Interviewer: The surface this minibinder covers is a helix and the neighbouring strands and loops of a DUF6894 domain-containing protein from Sphingomonas.

The target sequence is: MPRWYFHLYQAGDLLLDPEGVEIADLAEVRTRAVAWARDIIAADARNGALYLDTRLCVADDRGATVLDIAFADAIAVVPGRDTVA

The 92-residue starting binder is: SSLEDFRDELREKAKDSPNYAPLYEYVDLVLEGGGDDPDFPLSPDSSDIEEVRRYAEDLRNVDERGFNIPERYLARKAREAAEKRLARLEAQ

The predicted pose of the binder on its target:
Amino acid sequence: MPRWYFHLYQAGDLLLDPEGVEIADLAEVRTRAVAWARDIIAADARNGALYLDTRLCVADDRGATVLDIAFADAIAVVPGRDTVA
Amino acid sequence: SSLEDFRDELREKAKDSPNYAPLYEYVDLVLEGGGDDPDFPLSPDSSDIEEVRRYAEDLRNVDERGFNIPERYLARKAREAAEKRLARLEAQ
Repeated sequence: MPRWYFHLYQAGDLLLDPEGVEIADLAEVRTRAVAWARDIIAADARNGALYLDTRLCVADDRGATVLDIAFADAIAVVPGRDTVA
Repeated sequence: SSLEDFRDELREKAKDSPNYAPLYEYVDLVLEGGGDDPDFPLSPDSSDIEEVRRYAEDLRNVDERGFNIPERYLARKAREAAEKRLARLEAQ
């Protein structure tokens, strides 16, 4: 069973995934990565912040990056009209 | 809904592993809109230095155990908040 490592890069900080996760194929890896990025975005948003420069990078067991997802690409940000008086 | 599902999953995990309880409490507080108060309550008695210290230590264990990346990220955030509160209480 392949194992994949989900490393988070935010504002020059690295949060390593030292254990990895066994996932059967790359399509499910991508689905998992998008879902996890959205979990983090949601928590930060409820805490008043969006760090859309954040990246979730997935590596295989040889350390090679197989996916690199920017948080900006995990969601759609629809700019509102600025109507603040 | 996604964050609510995440919280509910943490609640289930906490039934089998009590080290998930502090993270569940943090995510529950985030869902209550804790963005205006950086020192949200992390325990029933947030003025109890020993309780806050234990909470921070428990969150360090979550950060270092085989938790997924959202769990580790949020545990780091919660631990930083708890450590800030602990420093404030110790300065009194």

How is each variant judged?

Designer: Against the current lead, the best design so far, on which it is built. All structures, and all verdicts on whether binding rises, falls or holds, are computed rather than measured.

Interviewer: Rate Y73M: helps, hurts, or neutral?

Designer: Hurts badly, in the prediction. Tyr73, in the binder's fourth helix, rests against target Leu8, Gln10, Ile40 and Asp44, and hydrogen-bonds to Gln10 and Asp44. Methionine has neither ring nor hydroxyl, and no reliable bound arrangement emerges.

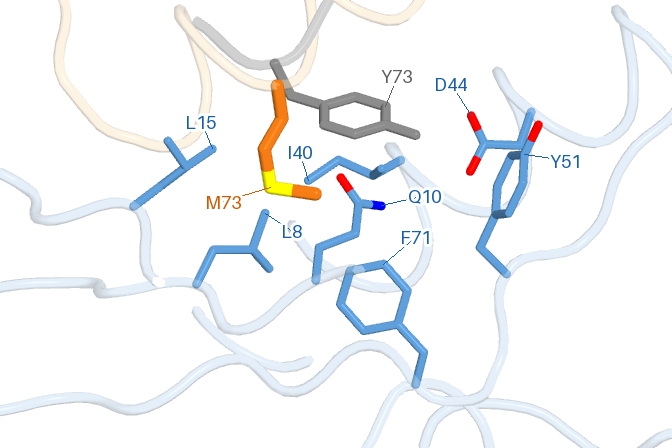
Y73M near target Leu8, Gln10, Ile40 and Asp44, with the old side chain gray, the new one orange and target residues blue. The close-ups each come from a single predicted structure, whose polar contacts are dashed; the discussion ignores those that don't recur across predictions.

Interviewer: What is your best estimate of how N68Y affects binding?

Designer: It weakens it greatly, by this estimate. Binder loop residue Asn68 lies against target Trp36. With tyrosine the binder cannot be placed confidently, perhaps because the ring is too bulky.

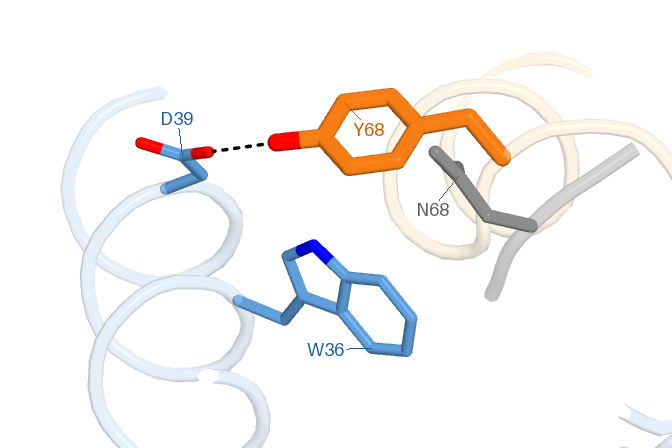
N68Y beside target Trp36 and Asp39.

Interviewer: Is complex formation favoured or disfavoured by L3P with G66A?

Designer: Strongly disfavoured, as modelled. Leu3, in the binder's first helix, touches target Ala42, Ala43 and Arg46, while its loop residue Gly66 makes a backbone hydrogen bond to target Glu19. The variant has no dependable pose. Proline could disturb the helix, or alanine restrict the loop, but their effects cannot be separated.

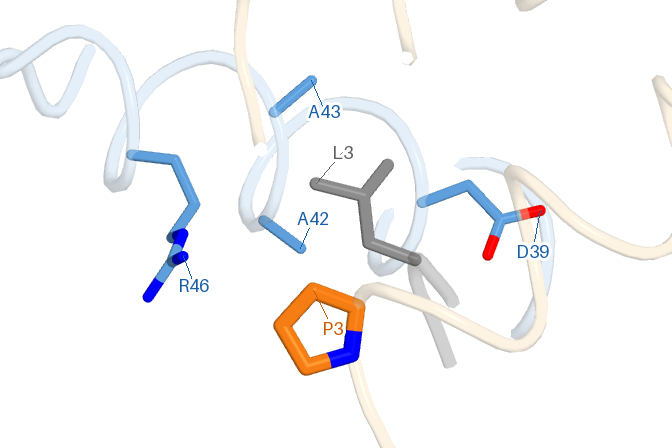
L3P laid onto the earlier design's pose, near target Ala42, Ala43 and Arg46.

Interviewer: How would you rate Y73A?

Designer: It is predicted to hurt severely. A methyl group cannot replace tyrosine's packing or its hydrogen bonds to target Gln10 and Asp44, and the docking becomes uncertain.

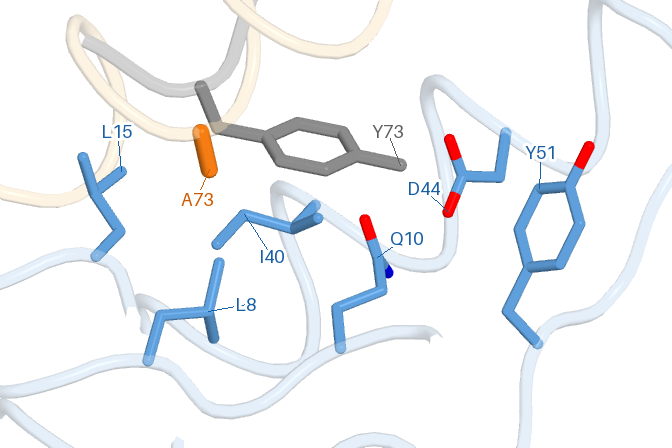
Y73A among target Leu8, Gln10, Ile40 and Asp44.

Interviewer: Does F67N strengthen, weaken or preserve binding?

Designer: Weakens, by this estimate. Binder Phe67 has no steady target contact, yet asparagine leaves the pose in doubt. Contacts don't explain this; the ring may support its own loop.

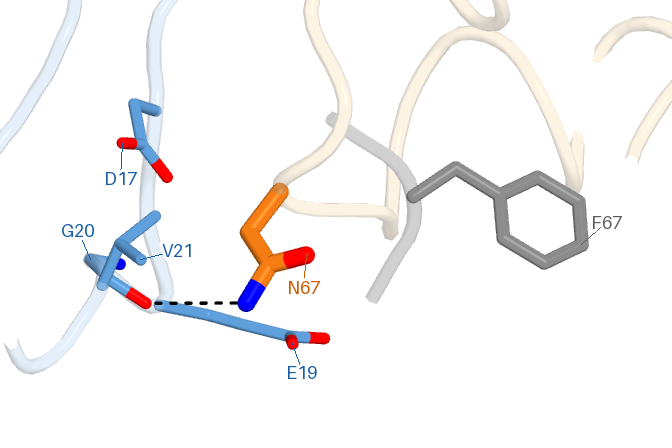
F67N near target Asp17, Glu19, Gly20 and Val21.

Interviewer: Does Y73R favour or disfavour the complex?

Designer: The prediction heavily disfavours it. Arginine could in principle pair with target Asp44, but no convincing complex appears. A flexible, charged chain probably fits poorly where the ring meets target Leu8 and Ile40.

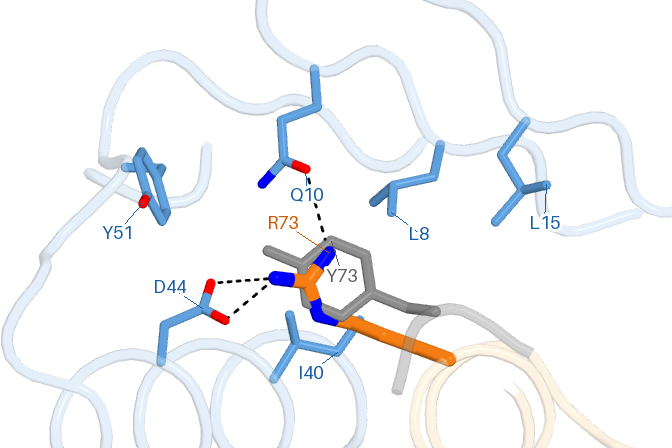
Y73R with target Leu8, Gln10, Ile40 and Asp44.

Interviewer: Does Y73E help, hurt or do neither?

Designer: It hurts greatly, as computed, and the binder finds no clear position. Glutamate gives up the ring's packing and may repel target Asp44, tyrosine's hydrogen-bond partner.

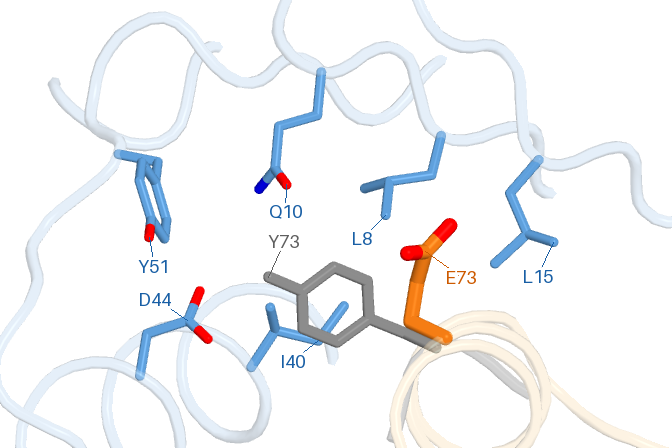
Y73E laid onto the earlier design's pose, near target Gln10, Ile40 and Asp44.

Interviewer: What is your estimate for L29A together with P44A?

Designer: Predicted binding strengthens, and this variant becomes the current lead. Neither binder position, 29 in the second helix or 44 in a loop, steadily touches the target before or after. Elsewhere, binder Tyr26 gains a hydrogen bond to target Asn47, binder Ile69 trades target Trp36 for Asp17, and binder Pro70 leaves target Asp39. The binder may settle differently, though neither edit can be credited alone.

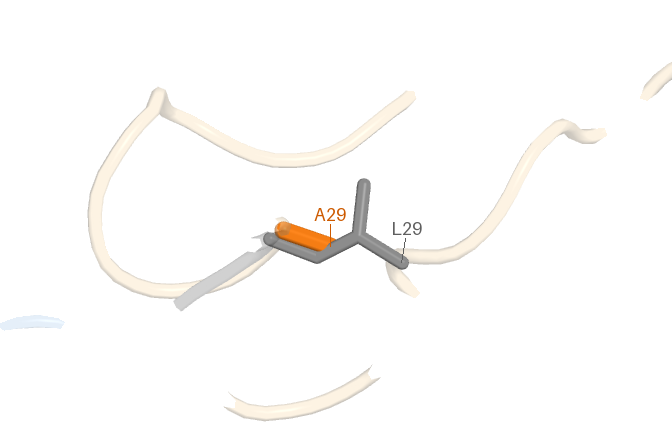
L29A, with no target residue close enough to draw.

Interviewer: Is complex formation favoured or disfavoured by Y73L?

Designer: Sharply disfavoured in the model, with no trustworthy pose. Leucine is hydrophobic but cannot hydrogen-bond to target Gln10 and Asp44, which suggests that greasiness alone is insufficient.

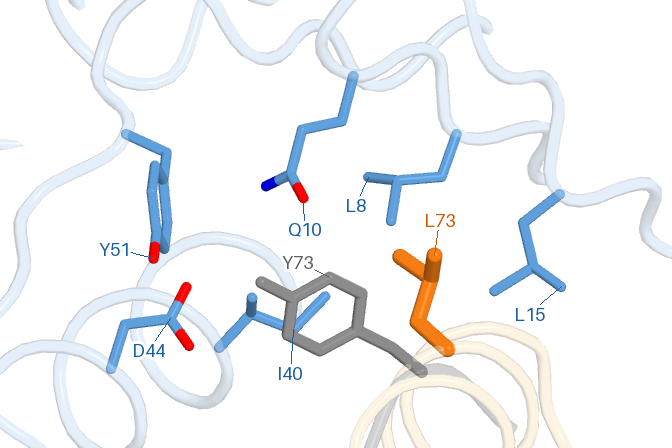
Y73L laid onto the earlier design's pose, near target Leu8, Gln10 and Asp44.

Interviewer: Rate Y73F: helps, hurts, or neutral?

Designer: It is expected to hurt badly. Phenylalanine keeps the ring and removes only the hydroxyl, yet the binder's placement becomes unreliable. That points to the hydrogen bonds with target Gln10 and Asp44 as central.

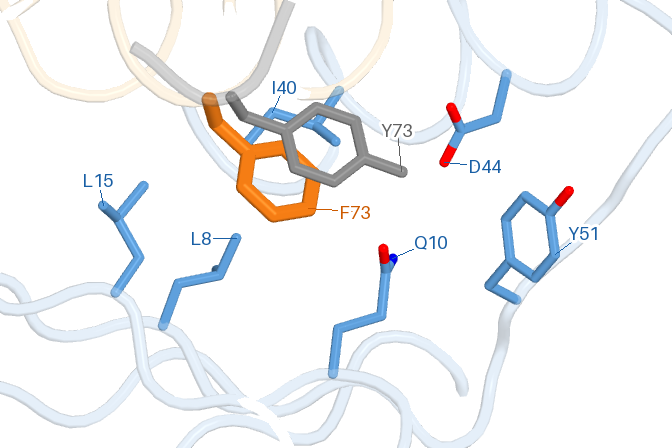
Y73F among target Leu8, Gln10, Ile40 and Asp44.

Interviewer: Would Y26V strengthen, weaken or preserve binding?

Designer: Weaken it, by this estimate. Tyr26 reaches from the binder's second helix to hydrogen-bond with target Asn47, whereas short, nonpolar valine makes no lasting contact. Binder Leu3 also loses target Ala42. New contacts, including binder Pro41 against target Asn47, apparently don't compensate.

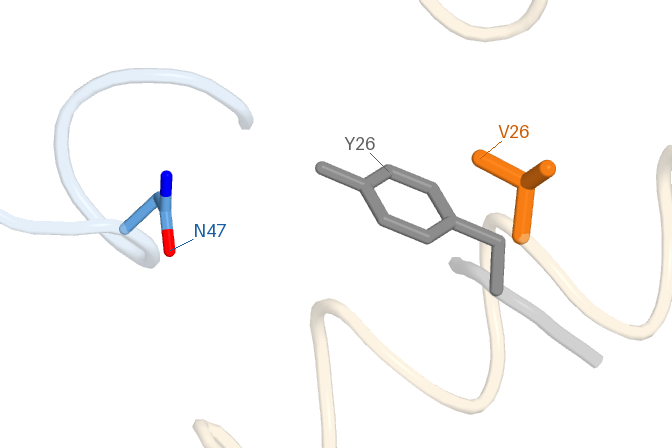
Y26V beside target Asn47.

Interviewer: Does L3E favour or disfavour the complex?

Designer: Neither; predicted formation is about the same, so the current lead stays. Leucine here touches target Ala42 and Ala43, and glutamate keeps only Ala42. Shifts elsewhere, such as binder Leu31 settling against target Arg46, may offset the loss.

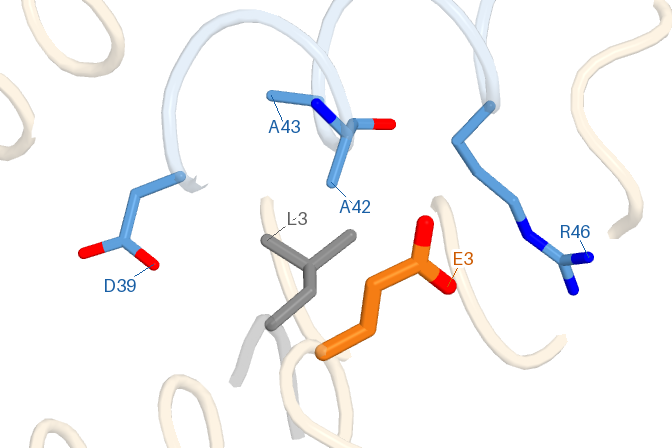
L3E near target Asp39, Ala42, Ala43 and Arg46.

Interviewer: How do you rate V30I?

Designer: It helps, in the prediction, and joins the current lead. Val30, in the binder's second helix, leans on target Arg46. Isoleucine keeps that contact, adds a backbone hydrogen bond to Arg46 and reaches target Asn47. Its extra carbon plausibly gives a closer fit against the target helix.

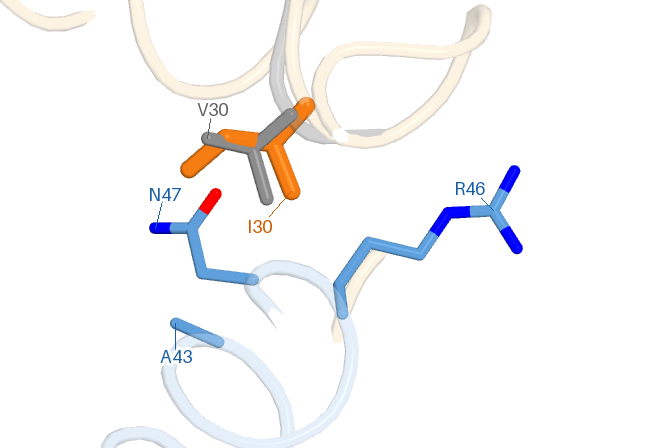
V30I beside target Ala43, Arg46 and Asn47.

Interviewer: What is your best estimate for L3F?

Designer: It preserves binding, by this estimate, and is not carried forward. Phenylalanine covers target Ala42, Ala43 and Arg46 just as leucine does, while binder Tyr73 adds target Leu15. The larger side chain seems tolerated without benefit.

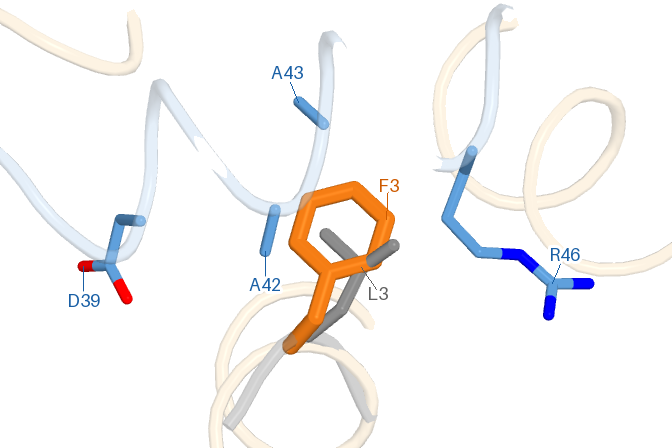
L3F near target Ala42, Ala43 and Arg46.

Interviewer: On this current lead, is the complex favoured or disfavoured by Y73L?

Designer: Strongly disfavoured again, as computed. Without tyrosine's packing and hydrogen bonds no credible pose emerges, even with binder Ile30 present.

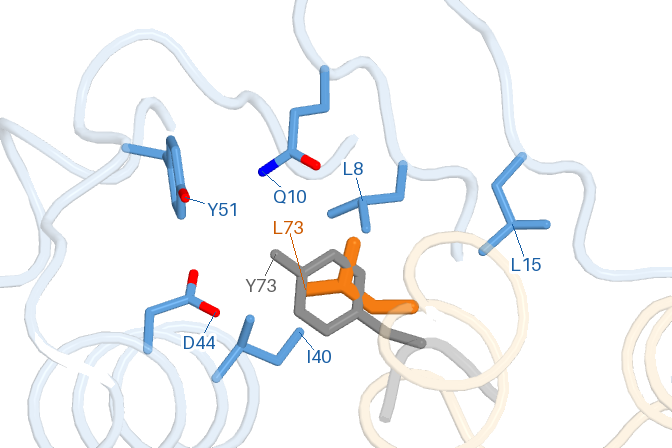
Y73L among target Leu8, Gln10, Ile40 and Asp44.

Interviewer: And does Y73F help, hurt or do neither here?

Designer: It hurts severely, by prediction, leaving the docking unresolved. Again, target Gln10 and Asp44 appear to need the hydroxyl, perhaps because covering polar groups without offering a partner is costly.

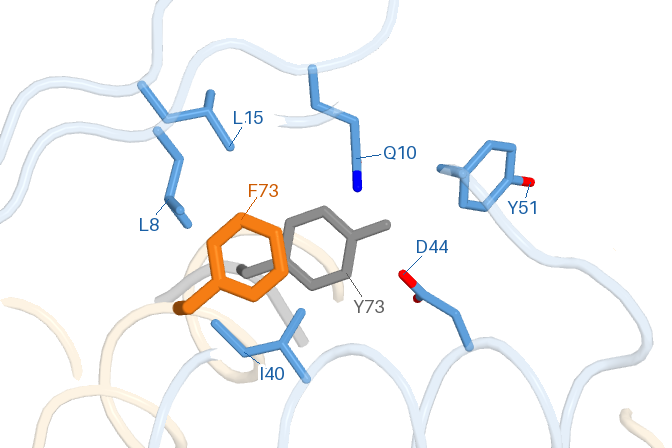
Y73F with target Leu8, Gln10, Ile40 and Asp44.

Interviewer: Does L3Y with G66N strengthen, weaken or preserve binding?

Designer: Weakens, by this estimate. Tyrosine retains leucine's contacts with target Ala42, Ala43 and Arg46, but binder Asn66 only grazes target Glu19, losing glycine's backbone hydrogen bond. Glycine allows backbone shapes that other residues find harder, so the loop edit is a suspect, though no variant isolates it.

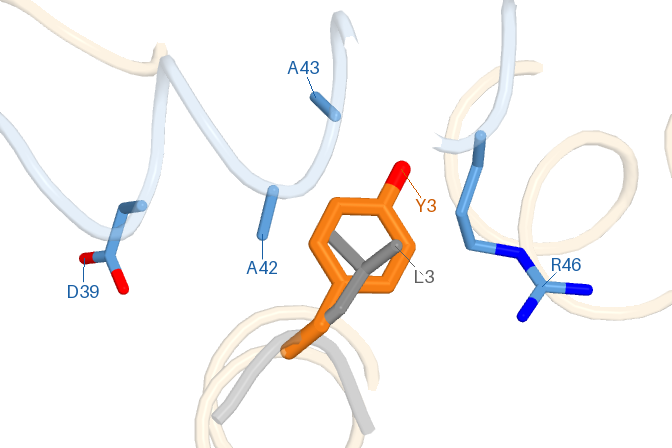
L3Y near target Ala42, Ala43 and Arg46.

Interviewer: Is complex formation favoured or disfavoured by F67Q?

Designer: Disfavoured, as modelled. Binder Phe67 just brushes target Glu19, and glutamine holds no steady contact. Nearby contacts rearrange: binder Ile69 loses target Asp17, and binder Arg72 moves from target Pro18 to Leu15 and the Leu16 backbone. As with asparagine, a polar replacement may alter the loop's shape.

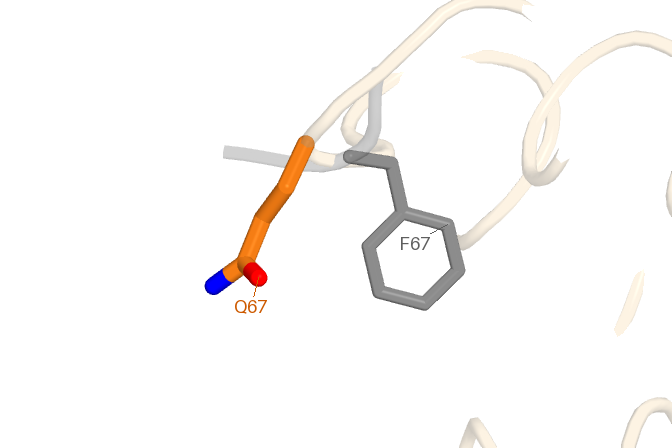
F67Q, with no target residue near enough to draw.

Interviewer: Rate L31T: helps, hurts, or neutral?

Designer: Helps, in the prediction, and it enters the current lead. At this position in the binder's second helix, both residues make a backbone hydrogen bond to target Arg46, so that contact doesn't explain the gain. The effect may be indirect: binder Ile30 shifts from target Asn47 to Ala43, and binder Ile69 regains target Trp36.

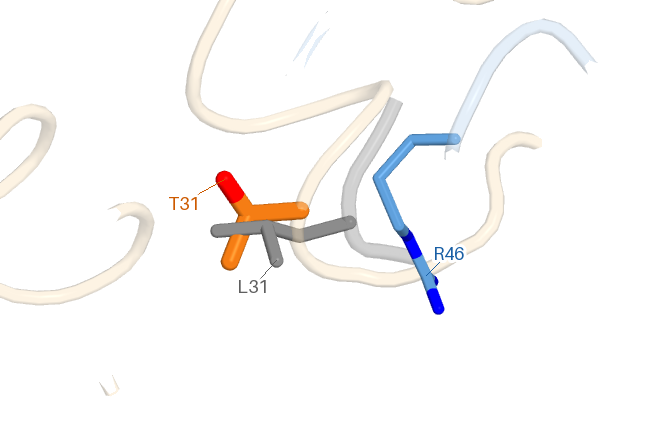
L31T beside target Arg46.

Interviewer: Which design comes out best overall?

Designer: The one carrying L29A, V30I, L31T and P44A. It is predicted to bind far better than the start, and its interface is modelled with confidence.

Its sequence is: SSLEDFRDELREKAKDSPNYAPLYEYVDAITEGGGDDPDFPLSADSSDIEEVRRYAEDLRNVDERGFNIPERYLARKAREAAEKRLARLEAQ

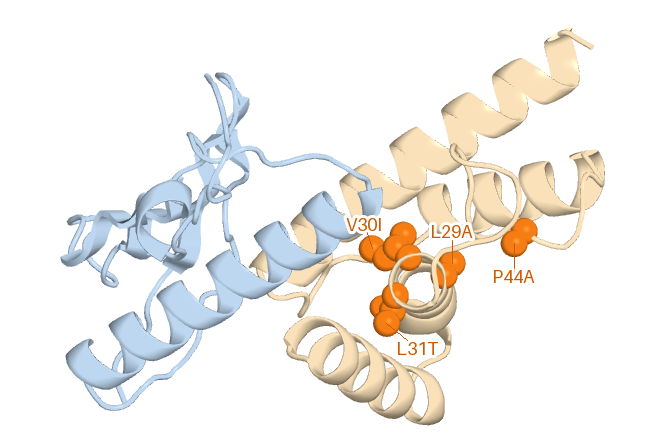
The whole final complex, target pale blue and binder pale orange, with side chains that differ from the start as orange spheres.

Interviewer: So what does this target want from a binder?

Designer: Above all, the predictions favour tyrosine at binder position 73, with its ring against target Leu8, Leu15 and Ile40 and hydrogen bonds to Gln10 and Asp44. Around it, binder Asn68, Ile69 and Pro70 cover target Trp36, binder Leu74 meets target Ala43, and binder Arg72 forms a salt bridge with target Glu19. Of those neighbours only Asn68 is varied, so the others' preferences remain open.

Along the target helix, the predictions favour binder Tyr26 to hydrogen-bond with target Asn47, and binder Ile30 and Thr31, whose backbones bond to target Arg46. Alanines at binder positions 29 and 44 are favoured as a pair, while position 3 accepts leucine, phenylalanine or glutamate.

They argue against replacing binder Tyr73, even with phenylalanine, and against tyrosine at 68, valine at 26 or a polar amide at 67. Proline at 3 and replacements for binder Gly66 also look best avoided, though that evidence comes only from paired edits.